The site on glutathione-dependent peroxiredoxin considered here posed a problem of mixed chemistry: aliphatic and aromatic side chains lay alongside acidic and basic ones. A binder at such a surface has to cover nonpolar groups without stripping water from charges that it cannot compensate.

The target sequence was: MTFKVGDKLPEGSFTRMGESGPEAISTEELFSGKKVVLFAVPGAFTPACSDTHLPGFVVHFDAISAQGIDAIACMAVNDVFVMDAWGRAGNADNLEMLSDGNGDYTAALGLELDARVWGLGVRSKRFAMIVNDGVIELLNIDEAAVESTSAEVILSALKS

The starting binder was a 124-residue nanobody (VHH): QVQLVESGGGLVQAGGSLKVSCAASGRTYGILAMAWFRQAPGKEREFVSGITWIRVAEYADSVKGRFTISRDNTKNTVSLQMDSLKPEDTAVYYCAAISEIPLTLGPARDYEYWGQGTQVTVSS

Modelled complex:
């Protein structure tokens, strides 16, 4: 199944680290009535994700929020403990760090990356979305490097 | 950043063998794959072979069974053993490296680091 601008996101859930430990959060809770930037990485702690992609959204958090964005969320096919640790290491306290630990939501999006040749199993492609009340307004997918999915590109798109 | 230096190119008769090597230096801990591309005069640069950090190798159809890519565990060195060489293998062979997780190993645009190339000439 392939999604595009104008489509409503599929229903699903993620795991995030709450104050009392791991907790589920539904796509309804994340997206309903909200304008959200959602970006995804092939894996927490991998070099480009840690050196460039996550830091970009951390640095630009205030500027992106000022454009009417209610939340910035990062998703990956990693368990919640990894996502929480990665968020703390990257000073990403202001971002929603979302675990798609079984890869179910990534599969529902049709954005799986077969990373078995790198010893990573099936992961997410690198993408970034602007989502308004569950409807996709922008979807960029990068083939490797952080290019069209960067925080800078998302911020520029929001300002135009 | 990362520097890549190729070696081992040269002139060889059709049916012969040649080994090219690529040494990576600099910030190499982030390299996820290394690959060989080649470019003949008047043609586009094409994927020849690539190898991931866990030594999973891929080959272009035109070189399968004739070329073997390998990585040295103790060095950041990747080698391409080229057997049963043909005149159509004549090209400049470029080493490339990527620190991102690409969709596939083949597209040249995904590789961040490139060597200067080494000429391989196969005479008939």
């Amino acid at each position: 199944m392939t999604f595009k601008v104008g489509d409503k996101l599929p229903e699903g859930s993620f795991t995030r680290m709450g104050e009392s430990g791991p907790e589920a959060i539904s796509t309804e809770e994340l997206f309903s009535g909200k304008k959200v930037v959602l970006f995804a990485v092939p894996g927490a702690f991998t070099p480009a994700c840690s050196d460039t992609h996550l830091p970009g959204f951390v640095v630009h958090f205030d500027a992106i929020s000022a454009q009417g964005i209610d939340a910035i969320a990062c998703m990956a096919v990693n368990d919640v403990f990894v996502m929480d640790a990665w968020g703390r290491a990257g000073n990403a306290d202001n971002l929603e760090m979302l675990s798609d630990g079984n890869g179910d939501y990534t599969a529902a999006l049709g954005l799986e990356l077969d990373a078995r040749v790198w010893g990573l199993g099936v992961r997410s492609k690198r993408f970034a979305m602007i989502v308004n009340d569950g409807v996709i307004e922008l979807l960029n997918i990068d083939e490797a490097a952080v290019e069209s999915t960067s925080a800078e590109v998302i911020l520029s798109a929001l300002k135009s | 950043q990362v520097q890549l230096v190729e070696s081992g190119g040269g002139l060889v008769q059709a049916g012969g063998s040649l080994k090219v090597s690529c040494a990576a230096s600099g910030r190499t801990y982030g390299i996820l794959a290394m690959a060989w591309f080649r470019q003949a005069p008047g043609k586009e640069r094409e994927f020849v072979s690539g190898i991931t950090w866990i030594r999973v190798a891929e080959y272009a159809d035109s070189v399968k069974g004739r070329f073997t890519i390998s990585r040295d565990n103790t060095k950041n060195t990747v080698s391409l053993q080229m057997d049963s060489l043909k005149p159509e293998d004549t090209a400049v062979y470029y080493c490339a490296a990527i620190s991102e997780i690409p969709l596939t190993l083949g597209p040249a645009r995904d590789y961040e680091y490139w060597g200067q190339g080494t000429q391989v000439t196969v005479s008939s």

Residues were numbered sequentially along each chain, not by an antibody convention. Each design added substitutions to the best design so far, termed the incumbent. All structures and binding effects were computed rather than measured, and experiments might show otherwise.

The first design, I54→L + I101→L in CDR2 and CDR3 respectively, ranked lower than the starting nanobody, which remained the incumbent. Both substitutions moved a side-chain branch while preserving size and hydrophobicity. Neither design could be placed reliably on the target, so contacts offered no explanation.

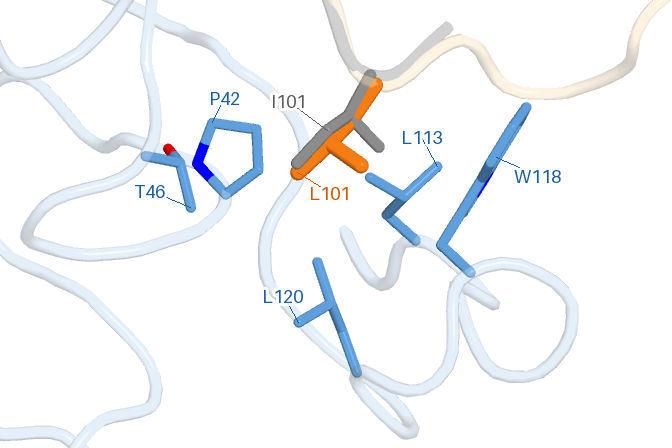
The I101→L substitution is shown near target P42, T46, L113, W118 and L120, with the old side chain in gray, the new one in orange and target residues in blue. Only one of the repeated predictions is pictured each time, with dashes for its possible hydrogen bonds; the text goes by what most predictions agree on, which may be fewer bonds.

L103→F in CDR3 was predicted to improve binding and was carried forward. The previously uncertain binding mode became well defined, with F103 lying against target L113, K125, D142 and E143 and forming a main-chain hydrogen bond to the E143 backbone. The broad aromatic ring probably suited this patch because even charged residues offer nonpolar surface along their carbon stems.

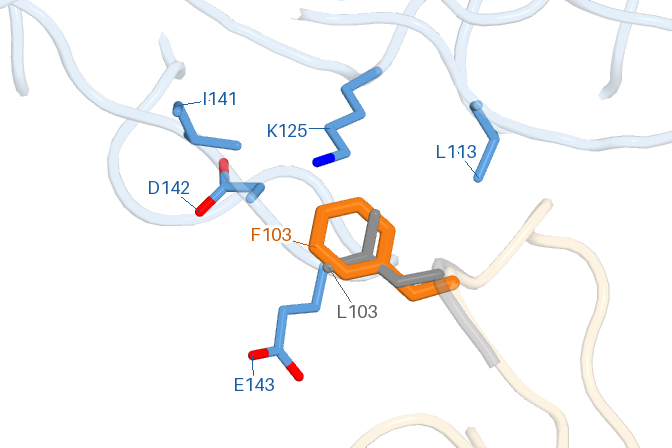
L103→F is shown beside target L113, K125, D142 and E143.

Predicted affinity was lower for the CDR3 pair F103→K + L105→W. In the incumbent, F103 occupied the patch around target E143 and L105 rested on target W118; the variant had no dependable placement. Nearby acidic residues were evidently not enough to rescue a design carrying lysine, although the two substitutions could not be judged separately.

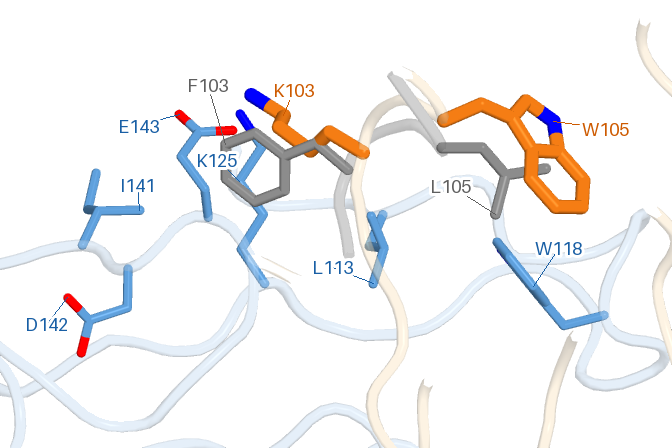
F103→K + L105→W is shown with target L113, W118, K125, D142 and E143.

V56→S + F103→V also ranked lower. Binder V56 in CDR2 had contacted target V117, and F103 had spanned target L113, K125, D142 and E143, but the modelled complex now became uncertain. Both substitutions reduced nonpolar surface, and either could have been responsible.

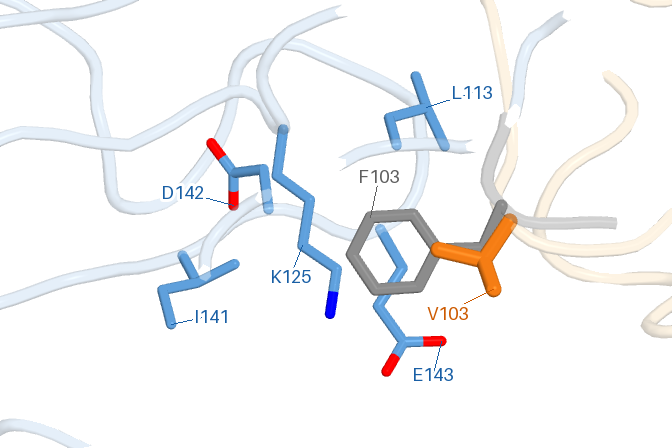
F103→V is shown among target L113, K125, D142 and E143.

P102→K in CDR3 was predicted to impair binding severely. Proline had sat against target W118, whereas the lysine variant adopted no well-defined position on the target. A long, charged side chain may have been difficult to accommodate beside the indole ring.

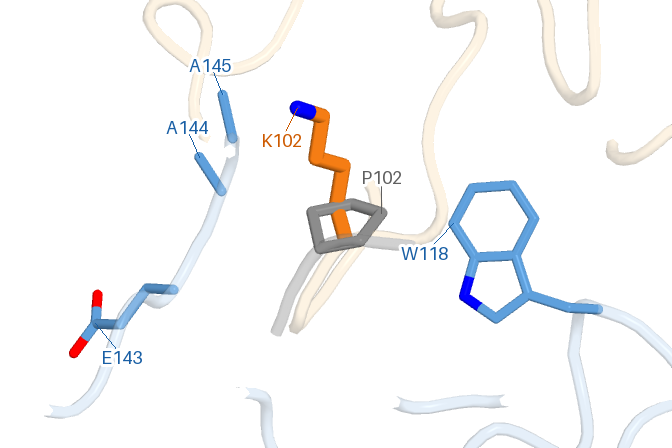
P102→K is shown near target W118, E143, A144 and A145.

With D110→Y in CDR3, the design ranked far higher and became the incumbent. Aspartate had touched target A144 while holding its negative charge close to target E143. Tyrosine kept the A144 contact, packed against E143 and hydrogen-bonded to it, so the gain probably came from replacing repulsion with attraction. Elsewhere, binder P102 gained contact with target A144, and a salt bridge between binder R27 and target D51 was lost.

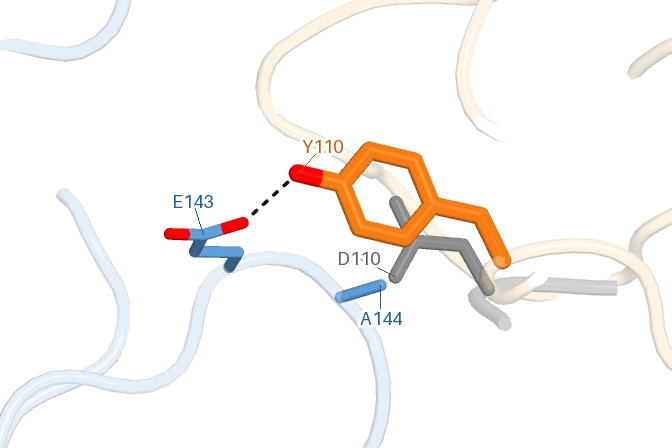
D110→Y is shown beside target E143 and A144.

S99→T in CDR3 left predicted affinity essentially unchanged and was not retained. Serine and threonine both only grazed target P47 and A48, which suggested that the added methyl group had little to engage.

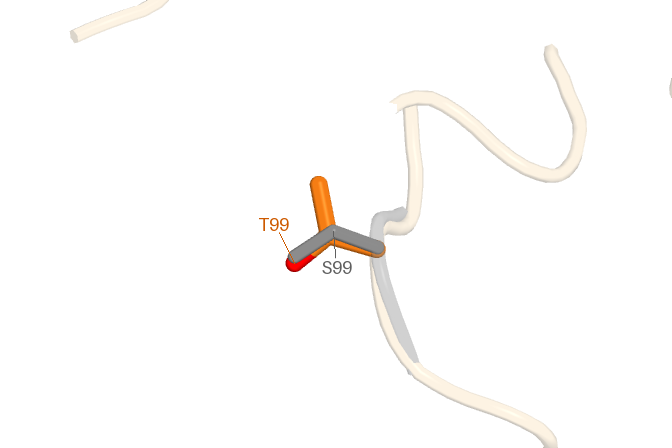
S99→T is shown with no target residue near enough to be drawn.

The CDR3 substitution T104→G ranked about level with the incumbent, which was kept. Neither residue made persistent contact with the target, consistent with a dispensable side chain. Neighbouring F103 regained its contact with target L113, which came and went between models.

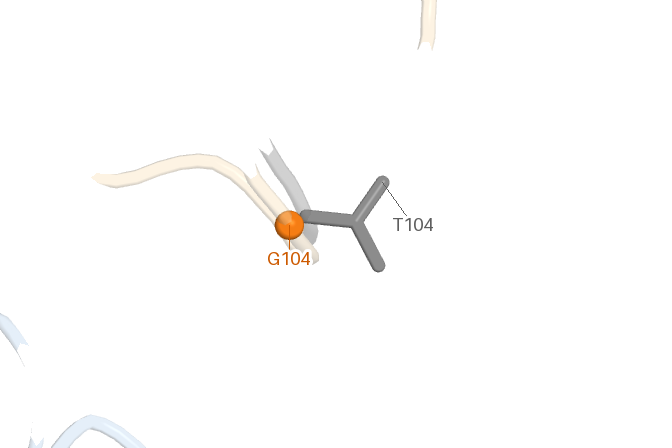
T104→G is shown without target residues, none being within drawing range.

S99→D had no appreciable effect on predicted binding, and serine was kept. The glancing contact with target P47 persisted, while that with A48 disappeared. As with threonine, the position seemed too peripheral for the change to matter.

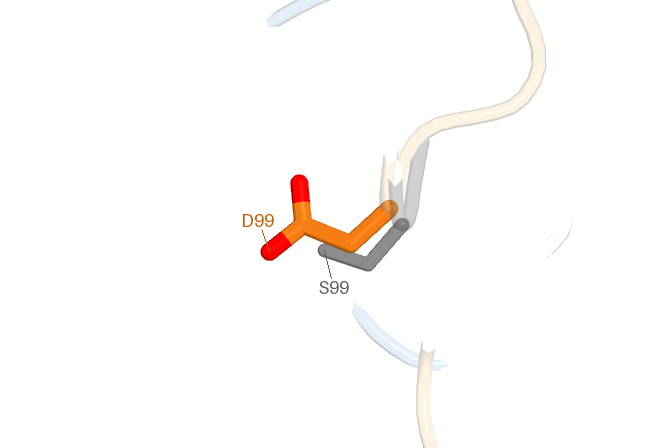
S99→D is shown with no target residue close enough to appear.

In CDR2, T52→I was predicted to impair binding. Isoleucine preserved packing against target V117 and W118 but lacked the hydrogen bond that threonine had made to the V117 backbone. Binder I54 also lost contact with target V117, and binder P102 with target A144, although F103 touched target L113 again. Extra hydrophobic bulk was apparently a poor exchange for a well-placed hydroxyl.

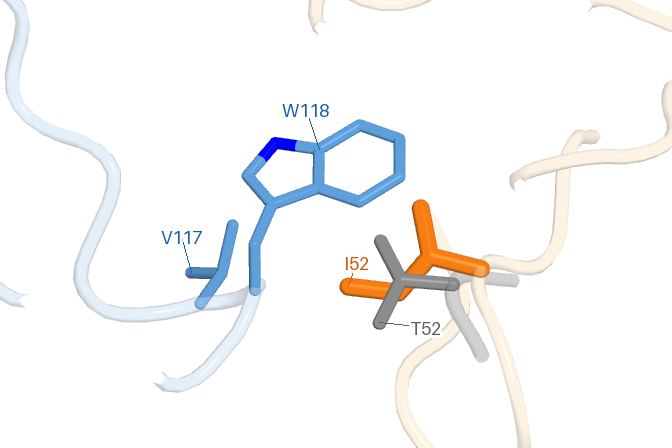
T52→I is shown against target V117 and W118.

Predicted affinity was far lower after I101→Y in CDR3. Isoleucine had contacted target P42, T46 and W118; tyrosine retained these and reached L120, and binder E100 gained a salt bridge with target R126. However, binder P102 lost target A144 and binder F103 lost target D142. The larger, more polar ring may have displaced the adjoining loop, but the contacts alone did not explain the size of the penalty.

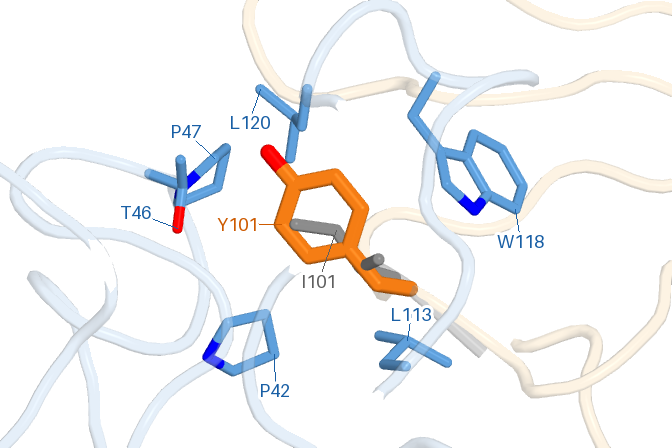
I101→Y is shown among target P42, T46, W118 and L120.

P102→A ranked higher and entered the incumbent. Proline had packed against target W118 and A144; alanine kept the A144 contact and engaged W118 through a hydrogen bond from the binder backbone. Contacts also appeared from binder I54, I98 and F103 to target G119, W118 and L113, respectively. Removing the proline ring may have let the loop settle, although the earlier lysine result suggested that the replacement also needed to be small or uncharged.

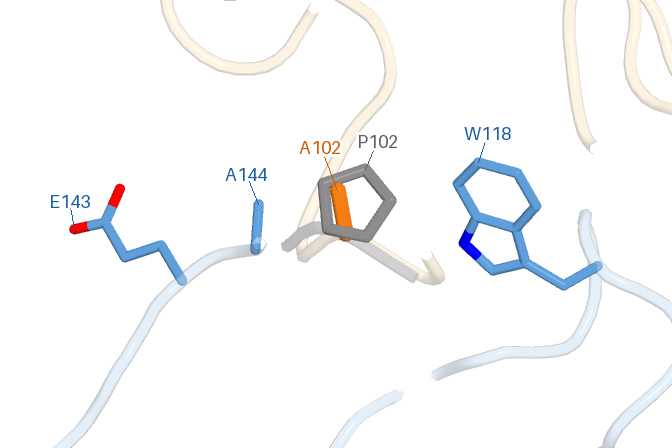
P102→A is shown near target W118, E143 and A144.

Predicted affinity was about the same with E100→M in CDR3, which was not adopted. Glutamate had touched target A48, whereas methionine lay against target A144 and A145. One modest packing arrangement appeared to have been traded for another.

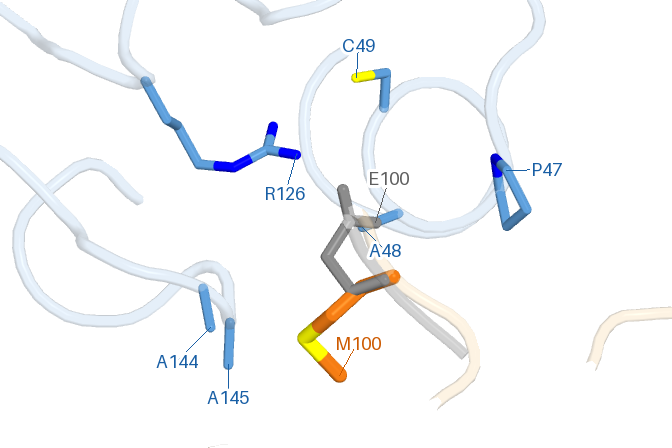
E100→M is shown with target A48, R126, A144 and A145.

F103→P was predicted to impair binding. Proline still touched target E143 but gave up L113, K125 and D142, along with the main-chain hydrogen bond to E143, consistent with its lack of an amide hydrogen. Contacts from binder I54 to target G119 and from binder A102 to target A144 also disappeared.

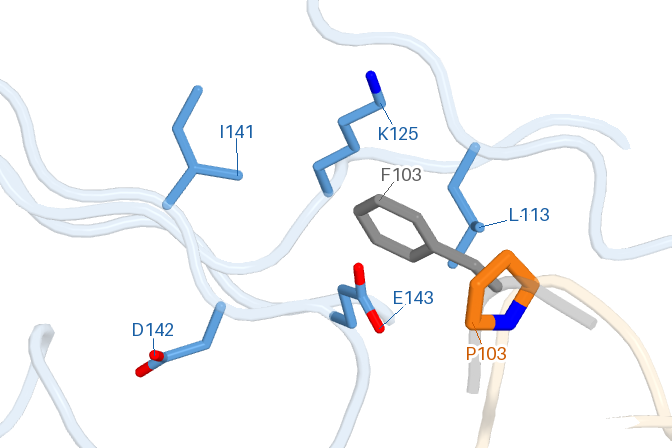
F103→P is shown beside target L113, K125, D142 and E143.

I101→V ranked alongside the incumbent, and isoleucine stayed. Valine maintained the packing that isoleucine now made with target P42, W118 and L120, losing only T46. This largely nonpolar patch therefore seemed to tolerate a slightly smaller β-branched residue far better than it had tolerated tyrosine.

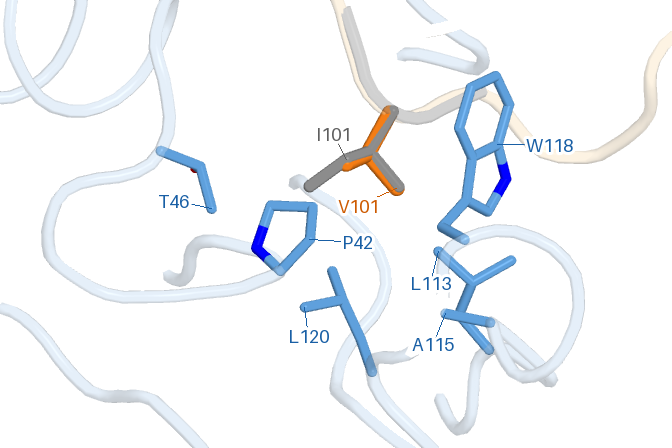
I101→V is shown among target P42, T46, W118 and L120.

W53→Y + E100→T, in CDR2 and CDR3 respectively, was predicted to improve binding, and both substitutions were kept. Y53 preserved the hydrogen bond that tryptophan had made to the target W118 backbone and added packing against that residue. T100 exchanged the glutamate's contact with target A48 for packing against target A144 and a hydrogen bond to its backbone, while binder I98 lost contact with target W118. Methionine had reached A144 without such a bond and without benefit, which hinted at a role for the hydroxyl, but neither substitution was tested alone.

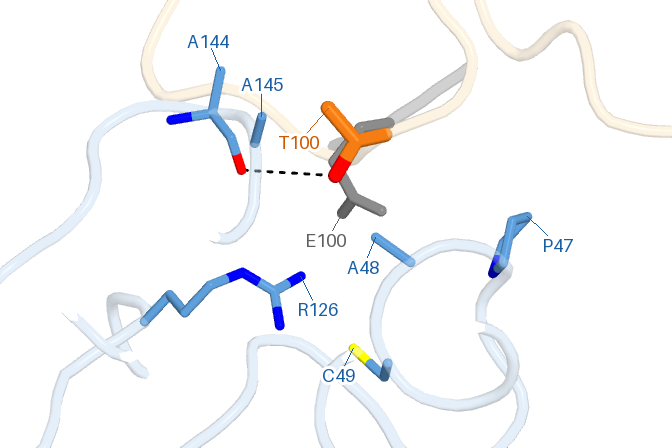
E100→T is shown with target A48, R126, A144 and A145.

F103→N ranked lower than this new incumbent. Asparagine retained the main-chain hydrogen bond to target E143 and contact with L113 and E143, but no longer reached K125 or D142. The backbone bond thus appeared insufficient to match phenylalanine without the ring's broad nonpolar surface.

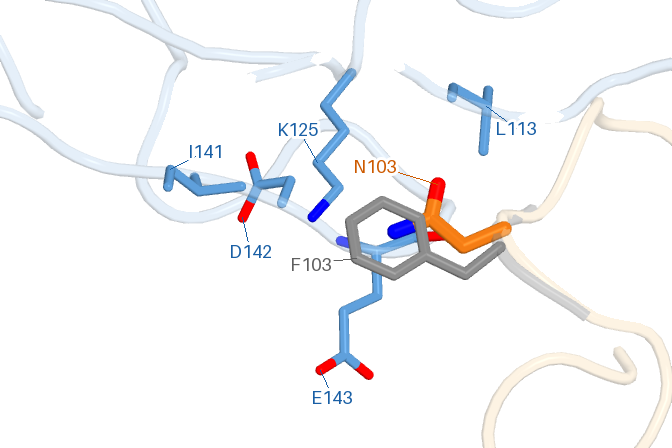
F103→N is shown near target L113, K125, D142 and E143.

The best design overall carried W53→Y + E100→T + P102→A + L103→F + D110→Y. It ranked far higher than the starting nanobody, and its interface was modelled with confidence.

Its sequence was: QVQLVESGGGLVQAGGSLKVSCAASGRTYGILAMAWFRQAPGKEREFVSGITYIRVAEYADSVKGRFTISRDNTKNTVSLQMDSLKPEDTAVYYCAAISTIAFTLGPARYYEYWGQGTQVTVSS

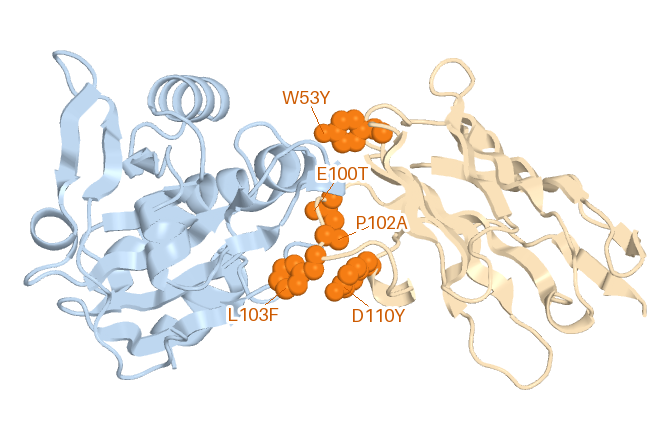
The whole final complex is shown with the target in pale blue, the binder in pale orange and the side chains that differ from the start as orange spheres.

Taken together, the predictions favored a binder that surrounded target V117 and W118 while also gripping target E143 and A144. Binder L32, A33, T52, Y53, I54, I101 and L105 packed around target W118, and T52, I54 and V56 covered target V117. Hydrogen bonds from T52, Y53 and the A102 backbone supplemented this packing. Here the models preferred a hydroxyl-bearing residue at binder position 52, a compact β-branched aliphatic residue at 101 and a small, neutral one at 102.

Around target E143, the predictions favored phenylalanine at binder position 103, with its backbone available for hydrogen bonding, and a neutral, hydrogen-bonding aromatic residue at 110. Binder R109 supplied a salt bridge to target E143, although it was never varied. T100, bonded to the target A144 backbone, was favored jointly with Y53, while binder positions 99 and 104 were indifferent to the substitutions tried. The predictions argued against aspartate at 110, lysine at 102, tyrosine at 101, isoleucine at 52 and giving up the aromatic ring at 103.